The starting design is a 93-residue helical minibinder that lies against strands and loops of its target, a transcription factor zinc-finger domain-containing protein from Eikenella. Nothing was measured in a lab: both the structures and the effects of the changes are computed.

Target sequence: MNQAFKIRCPLPHCTGWVTQLDPEDGSLFMCDDCGQVWETKAELDAEIAAIIERFPYRAAVYRQTAEGFAAVPEAEEPADYETQVNQEPWA

Starting design: MESNRELADRLAARMERLIELAGRGGHRRVLAHKDKLVELSRRLAERLSEDELRDIIRRAERALRETPPYEAMKAVVDIILRMNEIIARKAAS

Modelled complex:
């Protein structure tokens, strides 16, 4: 299998995983938990940048590359990542 | 061929119903993308062999029978990812 796209969902309070549903078109990124869709990688990257600005600890699950954000390996994620996401302030 | 076209239409109909079920299950955002997801499903299905497509349809029909509404969105994603996996595996061999 070719490398499958998988990256942490950048929405507040969401611990889901974004996968790419149309990889040949390079489009249609969708969270497997909250169901949010981004039609392009640029839109997804903008949301990742926004969540890092709002909650800087979120940066620990993303790696910035020349092509936008990529996932860090799951083993390198903070052990309490999901706990911290679940405890995010709503406002 | 025509038989694969009919099967792809059948899958598309099943996926549409799953997406609607997901909307009732609390994933209303997915409804805004229903047409794109259904058209993607049809396009992927047309690239599968008859046996592969029958297996995917069976999975979609099982999901419609057995999946509670709050899990329907995951079933939609899983079915699409499964089709992508089959297509990618065929391209690599």
């Amino acid at each position: 299998m070719n490398q499958a796209f998988k990256i942490r969902c950048p929405l507040p309070h969401c611990t889901g995983w974004v996968t790419q549903l149309d990889p040949e078109d390079g489009s249609l990124f969708m969270c497997d938990d909250c169901g949010q869709v981004w039609e392009t990688k640029a839109e997804l990257d903008a949301e990742i940048a926004a969540i890092i600005e709002r909650f800087p600890y979120r940066a620990a699950v993303y790696r910035q590359t020349a092509e936008g954000f990529a996932a860090v390996p799951e083993a390198e994620e903070p052990a309490d990542y999901e706990t911290q996401v679940n405890q995010e302030p709503w406002a | 061929m025509e038989s694969n076209r009919e099967l792809a239409d059948r899958l598309a109909a099943r996926m549409e119903r799953l997406i609607e079920l997901a909307g009732r299950g609390g994933h209303r955002r997915v409804l805004a993308h229903k047409d794109k997801l259904v058209e993607l499903s049809r396009r992927l299905a047309e690239r599968l062999s008859e046996d592969e497509l029958r297996d995917i349809i069976r999975r979609a029909e099982r999901a419609l029978r057995e999946t509670p509404p709050y899990e329907a969105m995951k079933a939609v994603v899983d079915i699409i990812l499964r089709m992508n996996e089959i297509i990618a595996r065929k391209a690599a061999s």

The binder meets the target mainly through helices 2 and 4. Its Val30, Leu37, Met73 and Val77 gather around the target's Met30, while its Leu40, Ile80 and Leu81 rest against the target's Leu21. Along helix 2, Lys36, Arg43 and Arg47 form salt bridges with the target's Glu39, Asp22 and Glu24, respectively. All changes are to the binder, and each design is built on and compared with the best design so far.

Briefly, what does Asn84Ile do to predicted binding? Asn84, in helix 4, hydrogen-bonds to the backbone of the target's Leu21 and touches its Pro23.

Prediction: It impairs it. Isoleucine lies against Leu21 but cannot form the side-chain hydrogen bond, which probably explains the setback. The contact with Pro23 also disappears.

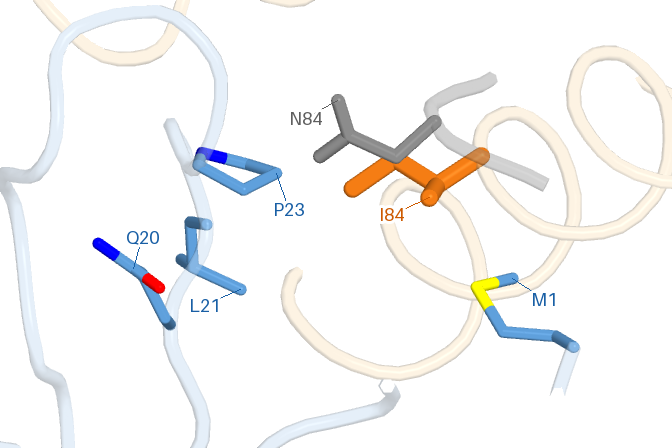
Asn84Ile, with the old side chain in gray, the new one in orange and the target's Met1, Gln20, Leu21 and Pro23 in blue. The close-ups each come from a single predicted structure, whose polar contacts are dashed; the discussion ignores those that don't recur across predictions.

Is it true that Arg43Trp would leave predicted binding unaffected? Arg43, in helix 2, pairs with the target's Asp22.

Prediction: No, binding would drop sharply. The binder can no longer be placed reliably on the target, so the new contacts are unknown. Trading a salt bridge for a bulky, uncharged ring is a plausible cause.

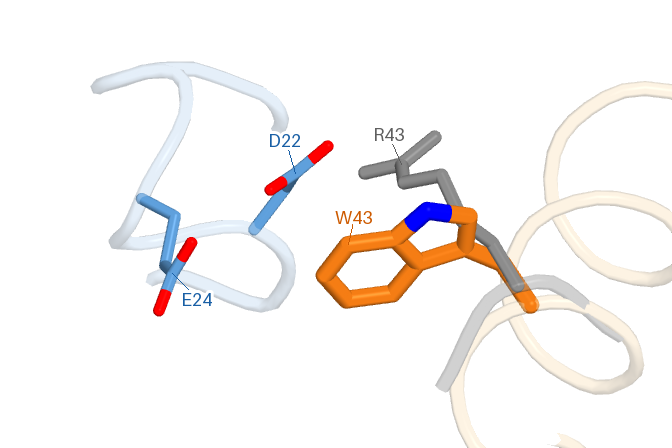
Arg43Trp with the target's Asp22 and Glu24.

Is the design with Asp9Glu and Arg47Gln predicted to bind more strongly or more weakly? Asp9, in helix 1, has no lasting contact with the target, while Arg47, in helix 2, pairs with the target's Glu24.

Prediction: Neither; predicted binding stays about the same. Glu9 remains out of contact and Gln47 only grazes Glu24, suggesting that this salt bridge is dispensable.

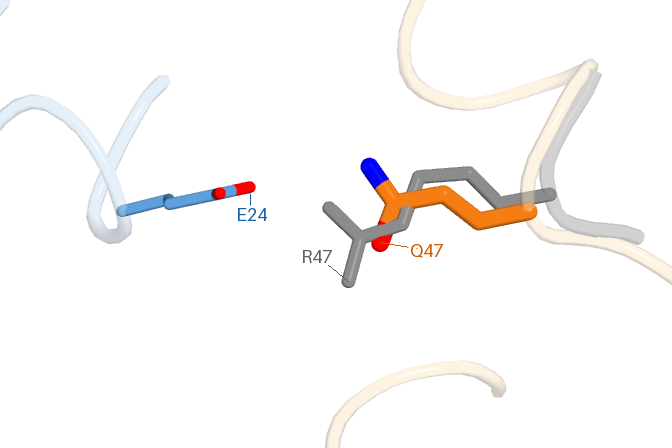
Arg47Gln with the target's Glu24.

Suppose Glu85Met were present, replacing a helix 4 residue that does not consistently touch the target. Would this be a poorer predicted binder?

Prediction: No, about as good as before. Methionine finds no steady partner either, so its nonpolar side chain probably adds nothing to the interface.

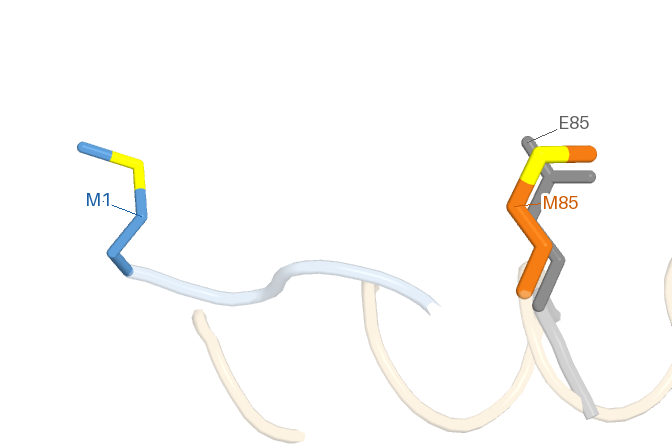
Glu85Met with the target's Met1.

Is Ile87Glu expected to let the binder engage the target more strongly? Ile87, in helix 4, just brushes the target's Glu24.

Prediction: No, about as strongly. Glu87 makes no lasting contact, and the binder's Arg43 picks up a salt bridge with Glu24. The isoleucine's faint contact seems to matter little.

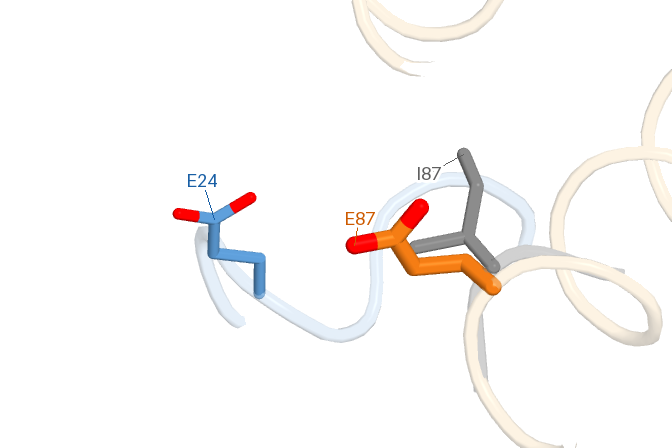
Ile87Glu with the target's Glu24.

Does predicted binding rise after Leu40Asn? Leu40, in helix 2, sits against the target's Leu21 and Asp22.

Prediction: No, it falls. No dependable arrangement of the complex emerges, so any reason is tentative, but a polar amide is probably a poor substitute for leucine beside the nonpolar Leu21. The starting design remains the best design so far.

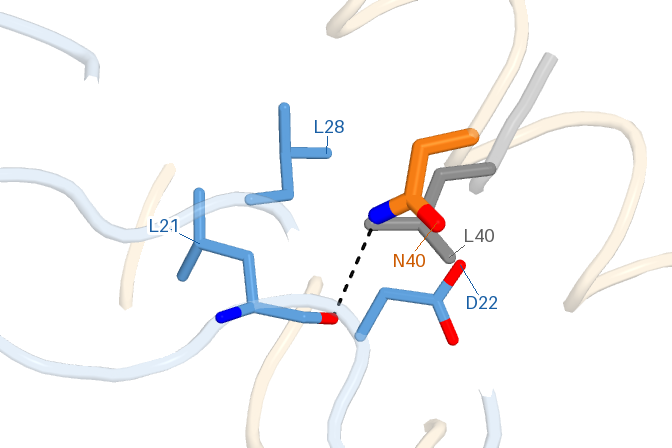
Leu40Asn with the target's Leu21, Asp22 and Leu28.

In short, how does Val77Met affect predicted binding? Val77, in helix 4, touches the target's Met30.

Prediction: It improves it greatly. Methionine keeps that contact and reaches on to the target's Cys31 and Asp32. Elsewhere, the binder's Leu40 meets the target's Leu28, and the binder's Leu81 leaves the target's Thr19. The longer, flexible side chain likely covers surface that valine cannot reach. This becomes the best design so far.

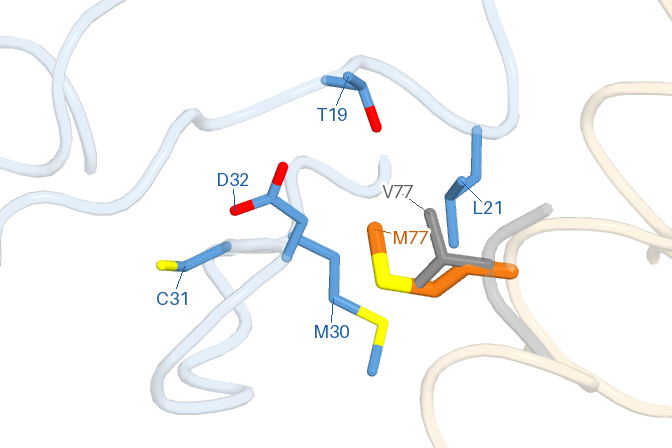
Val77Met with the target's Thr19, Leu21, Met30, Cys31 and Asp32.

Would Lys36Met leave predicted binding as it is? In the best design so far, Lys36 of helix 2 lies against the target's Leu28 and Glu39 and forms a salt bridge with the latter.

Prediction: No, binding would drop steeply. Met36 still touches Leu28, but both it and the binder's His33 lose contact with Glu39. Methionine has a similar reach without the positive charge, which this acidic part of the target appears to favor.

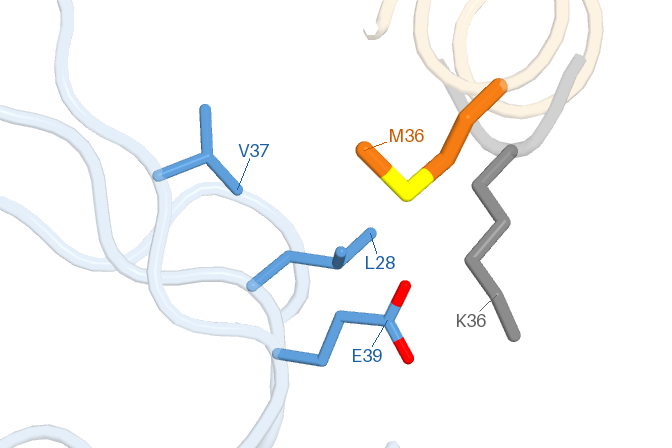
Lys36Met with the target's Leu28, Val37 and Glu39.

Is Met77Ala predicted to strengthen or weaken binding? Met77 stretches from helix 4 across the target's Met30, Cys31 and Asp32.

Prediction: It is predicted to weaken it considerably. Alanine only skims the target's Leu21 and Met30, and the binder's Met73 loses its contact with the target's Asp33. A lone methyl group presumably leaves empty the space that methionine fills.

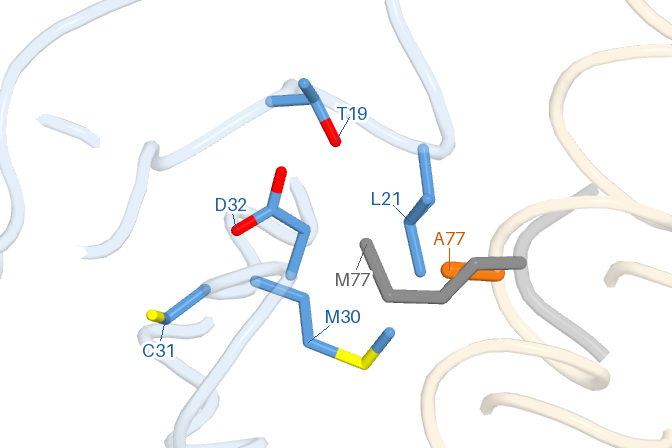
Met77Ala with the target's Thr19, Leu21, Met30, Cys31 and Asp32.

Suppose Met1Ser and Met73His were both present. The binder's Met1, in a terminal loop, has no steady contact, while Met73, in helix 4, touches the target's Met30, Asp32, Asp33 and Gly35. Would this be a poorer predicted binder?

Prediction: No, a better one. Ser1 stays out of contact. His73 rests on Met30 and Gly35 and hydrogen-bonds to the backbone of Asp33, while the binder's His27 gains a hydrogen bond to the backbone of the target's Cys34. These bonds may account for the improvement, though neither change is tested alone. Both join Val77Met in the best design so far.

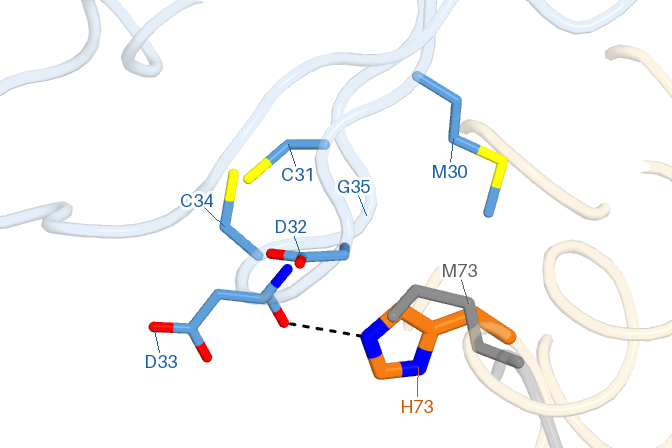
Met73His with the target's stretch from Met30 to Gly35.

Is Arg43Glu expected to give the binder a firmer hold? Arg43, in helix 2, still forms its salt bridge with the target's Asp22.

Prediction: No, a weaker one. Glu43 has no stable contact with the target. Reversing the charge removes the pairing and probably leaves the side chain repelled by Asp22.

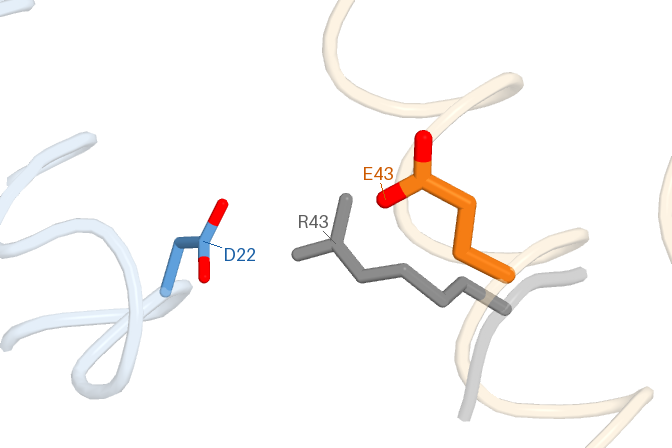
Arg43Glu with the target's Asp22.

Does computed binding rise after Glu85Phe? Glu85, in helix 4, remains without a regular partner on the target.

Prediction: No, it stays flat. The aromatic ring makes no lasting contact, just like methionine before it, so this position appears to lie outside the working interface.

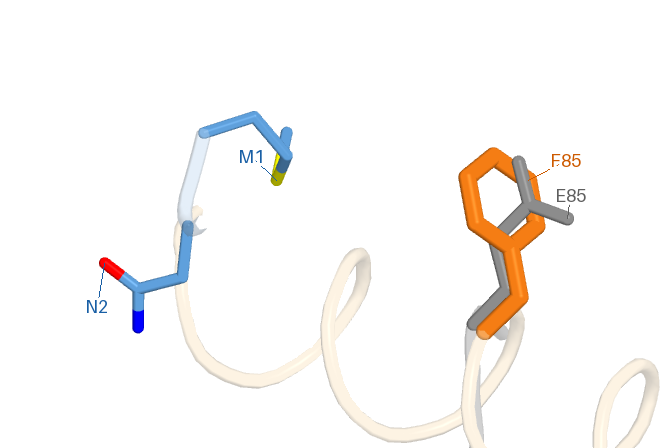
Glu85Phe with the target's Met1 and Asn2.

Briefly, what do Leu37Met and Arg43Tyr together do to predicted binding? Both sit in helix 2, where Leu37 now only grazes the target's Leu21 and Arg43 pairs with the target's Asp22.

Prediction: They impair it severely. Met37 touches the target's Val37, and Tyr43 hydrogen-bonds to the target's Glu24, but the salt bridges from binder positions 36, 43 and 47 all vanish. Losing Arg43 is a likely contributor, given the other designs that replace it, although the two changes cannot be separated here.

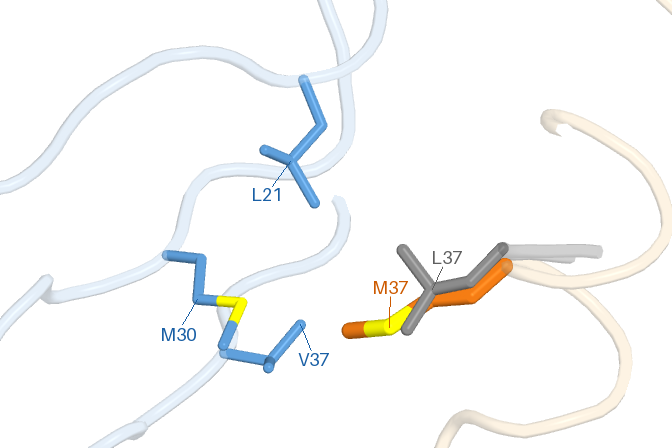
Leu37Met with the target's Leu21, Met30 and Val37.

Is it true that Lys36Arg would leave predicted binding unaffected? Lys36, in helix 2, leans on the target's Leu28 and pairs with its Glu39.

Prediction: Yes, essentially unaffected. Arginine keeps the Leu28 contact but exchanges Glu39 for salt bridges with the target's Asp22 and Asp25 and a hydrogen bond to its Ser27. A positive charge here seems to matter more than which acidic residue it meets. Lysine is retained.

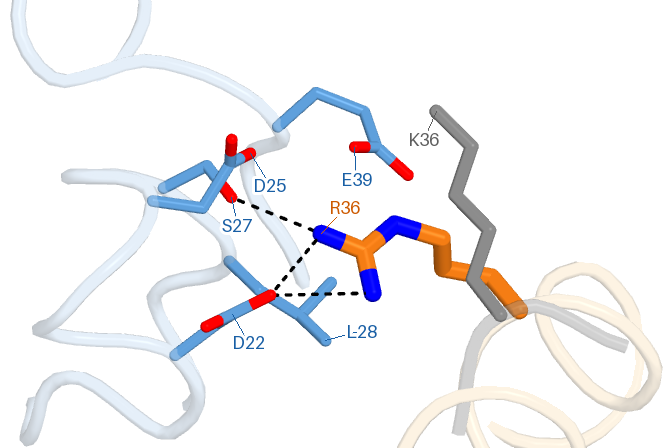
Lys36Arg with the target's Asp22, Asp25, Ser27, Leu28 and Glu39.

Are His33Lys and Arg47Glu together predicted to strengthen or weaken binding? In helix 2, His33 touches the target's Val37 and hydrogen-bonds to its Glu39, while Arg47 pairs with the target's Glu24.

Prediction: They are predicted to weaken it. Lys33 keeps the Val37 contact and forms a salt bridge with Glu39, while the binder's Lys36 loses its own. Glu47 brings a negative charge close to Glu24. Repulsion there, the replacement of histidine, or both could be responsible.

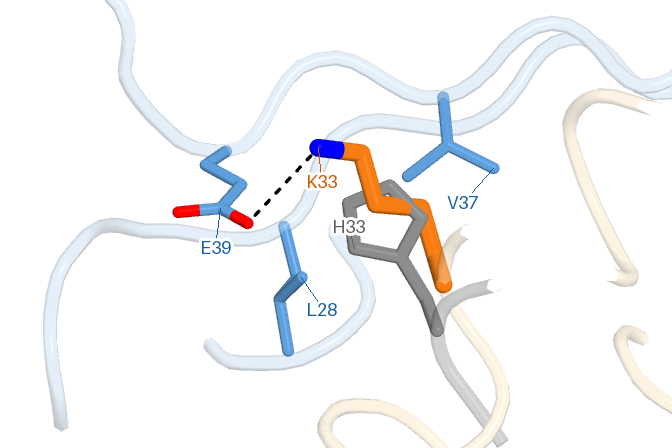
His33Lys with the target's Leu28, Val37 and Glu39.

Suppose Met77Lys were present, replacing the helix 4 methionine that now contacts the target's Thr19, Met30, Cys31 and Asp32. Would this be a poorer predicted binder?

Prediction: Yes, a poorer one. Lysine reaches Met30 and Asp32 but not Thr19 or Cys31, and the binder's Lys36 loses its salt bridge. Length alone seems insufficient, perhaps because a charged tip is costly to bury against this partly nonpolar surface.

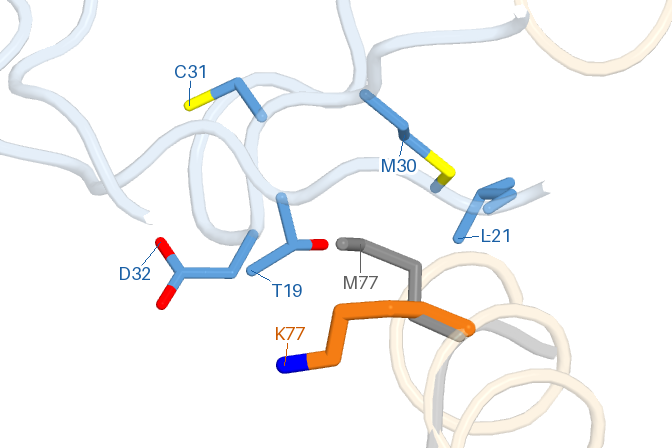
Met77Lys with the target's Thr19, Leu21, Met30, Cys31 and Asp32.

Is Arg47Ser expected to let the binder engage the target more strongly? Arg47 extends from helix 2 to form a salt bridge with the target's Glu24.

Prediction: No, about as strongly. Serine makes no steady contact, but the binder's Arg43 takes up a salt bridge with Glu24, which may compensate. As with glutamine, a neutral residue appears acceptable here, though the change is not kept.

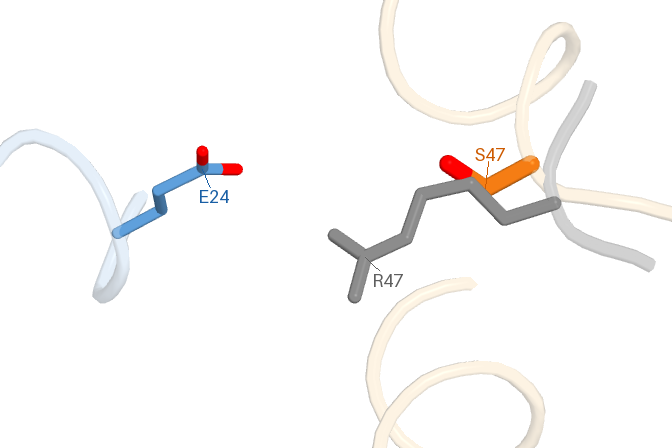
Arg47Ser with the target's Glu24.

Does predicted binding rise after Arg29Ala? Arg29, in helix 2, lies against the target's strand residues Gln36 and Val37.

Prediction: Yes, it rises. Alanine touches the same residues. The binder's Leu40 regains a contact with the target's Leu28, absent since Met1Ser and Met73His, while the binder's Lys36 loses its salt bridge with Glu39. A small, helix-favoring residue may sit more comfortably here, but the contacts do not clearly explain the gain. The change is kept.

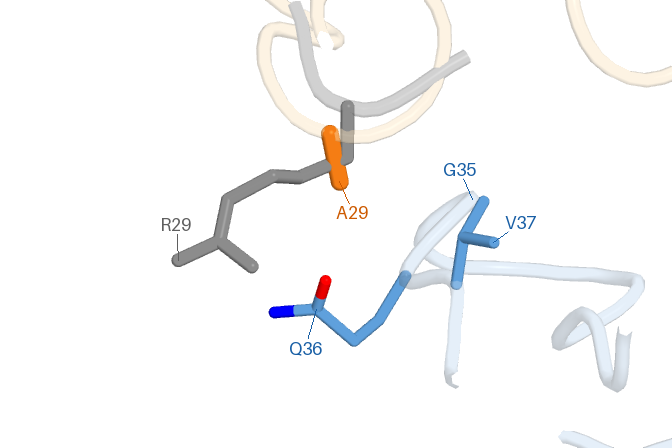
Arg29Ala with the target's Gly35, Gln36 and Val37.

The best design overall carries Met1Ser, Arg29Ala, Met73His and Val77Met. It is predicted to bind far better than the starting design, and its interface is modelled with confidence.

Final sequence: SESNRELADRLAARMERLIELAGRGGHRAVLAHKDKLVELSRRLAERLSEDELRDIIRRAERALRETPPYEAHKAVMDIILRMNEIIARKAAS

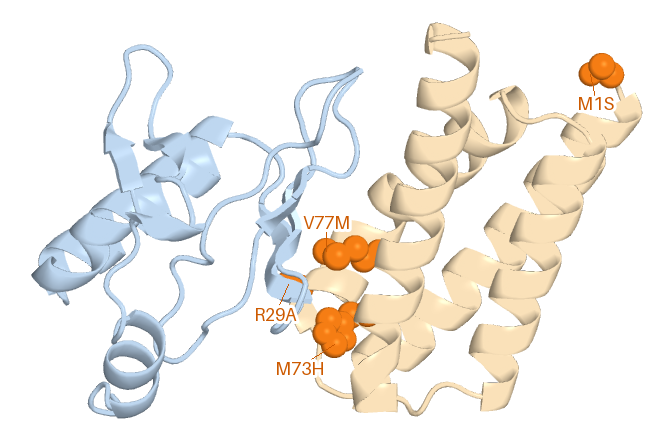
The final complex, with the target in pale blue, the binder in pale orange and the side chains that differ from the start as orange spheres.

What does this target want from a binder? The predictions favor nonpolar cover over the target's Leu21 and Met30. At binder position 77 they prefer the long, uncharged methionine to valine, alanine or lysine, and at position 40 they prefer leucine to the polar asparagine. The binder's Val30, Ile80 and Leu81 complete this surface, though none is varied. Around it, the favored design hydrogen-bonds to the target's backbone through Asn84 and His73, the latter tested only alongside Met1Ser, and has a small alanine at position 29.

The predictions also favor positive charge along helix 2, facing the target's acidic loops: arginine at binder position 43, and lysine or arginine at 36. Binder positions 85 and 87 tolerate the replacements tried, and 47 accepts neutral polar residues. The changes to avoid, on these predictions, are removing the positive charge at 36 or 43, shortening or charging residue 77, making residue 40 polar, giving up the hydrogen bond at 84 and, less certainly, placing an acidic residue at 47 opposite the target's Glu24.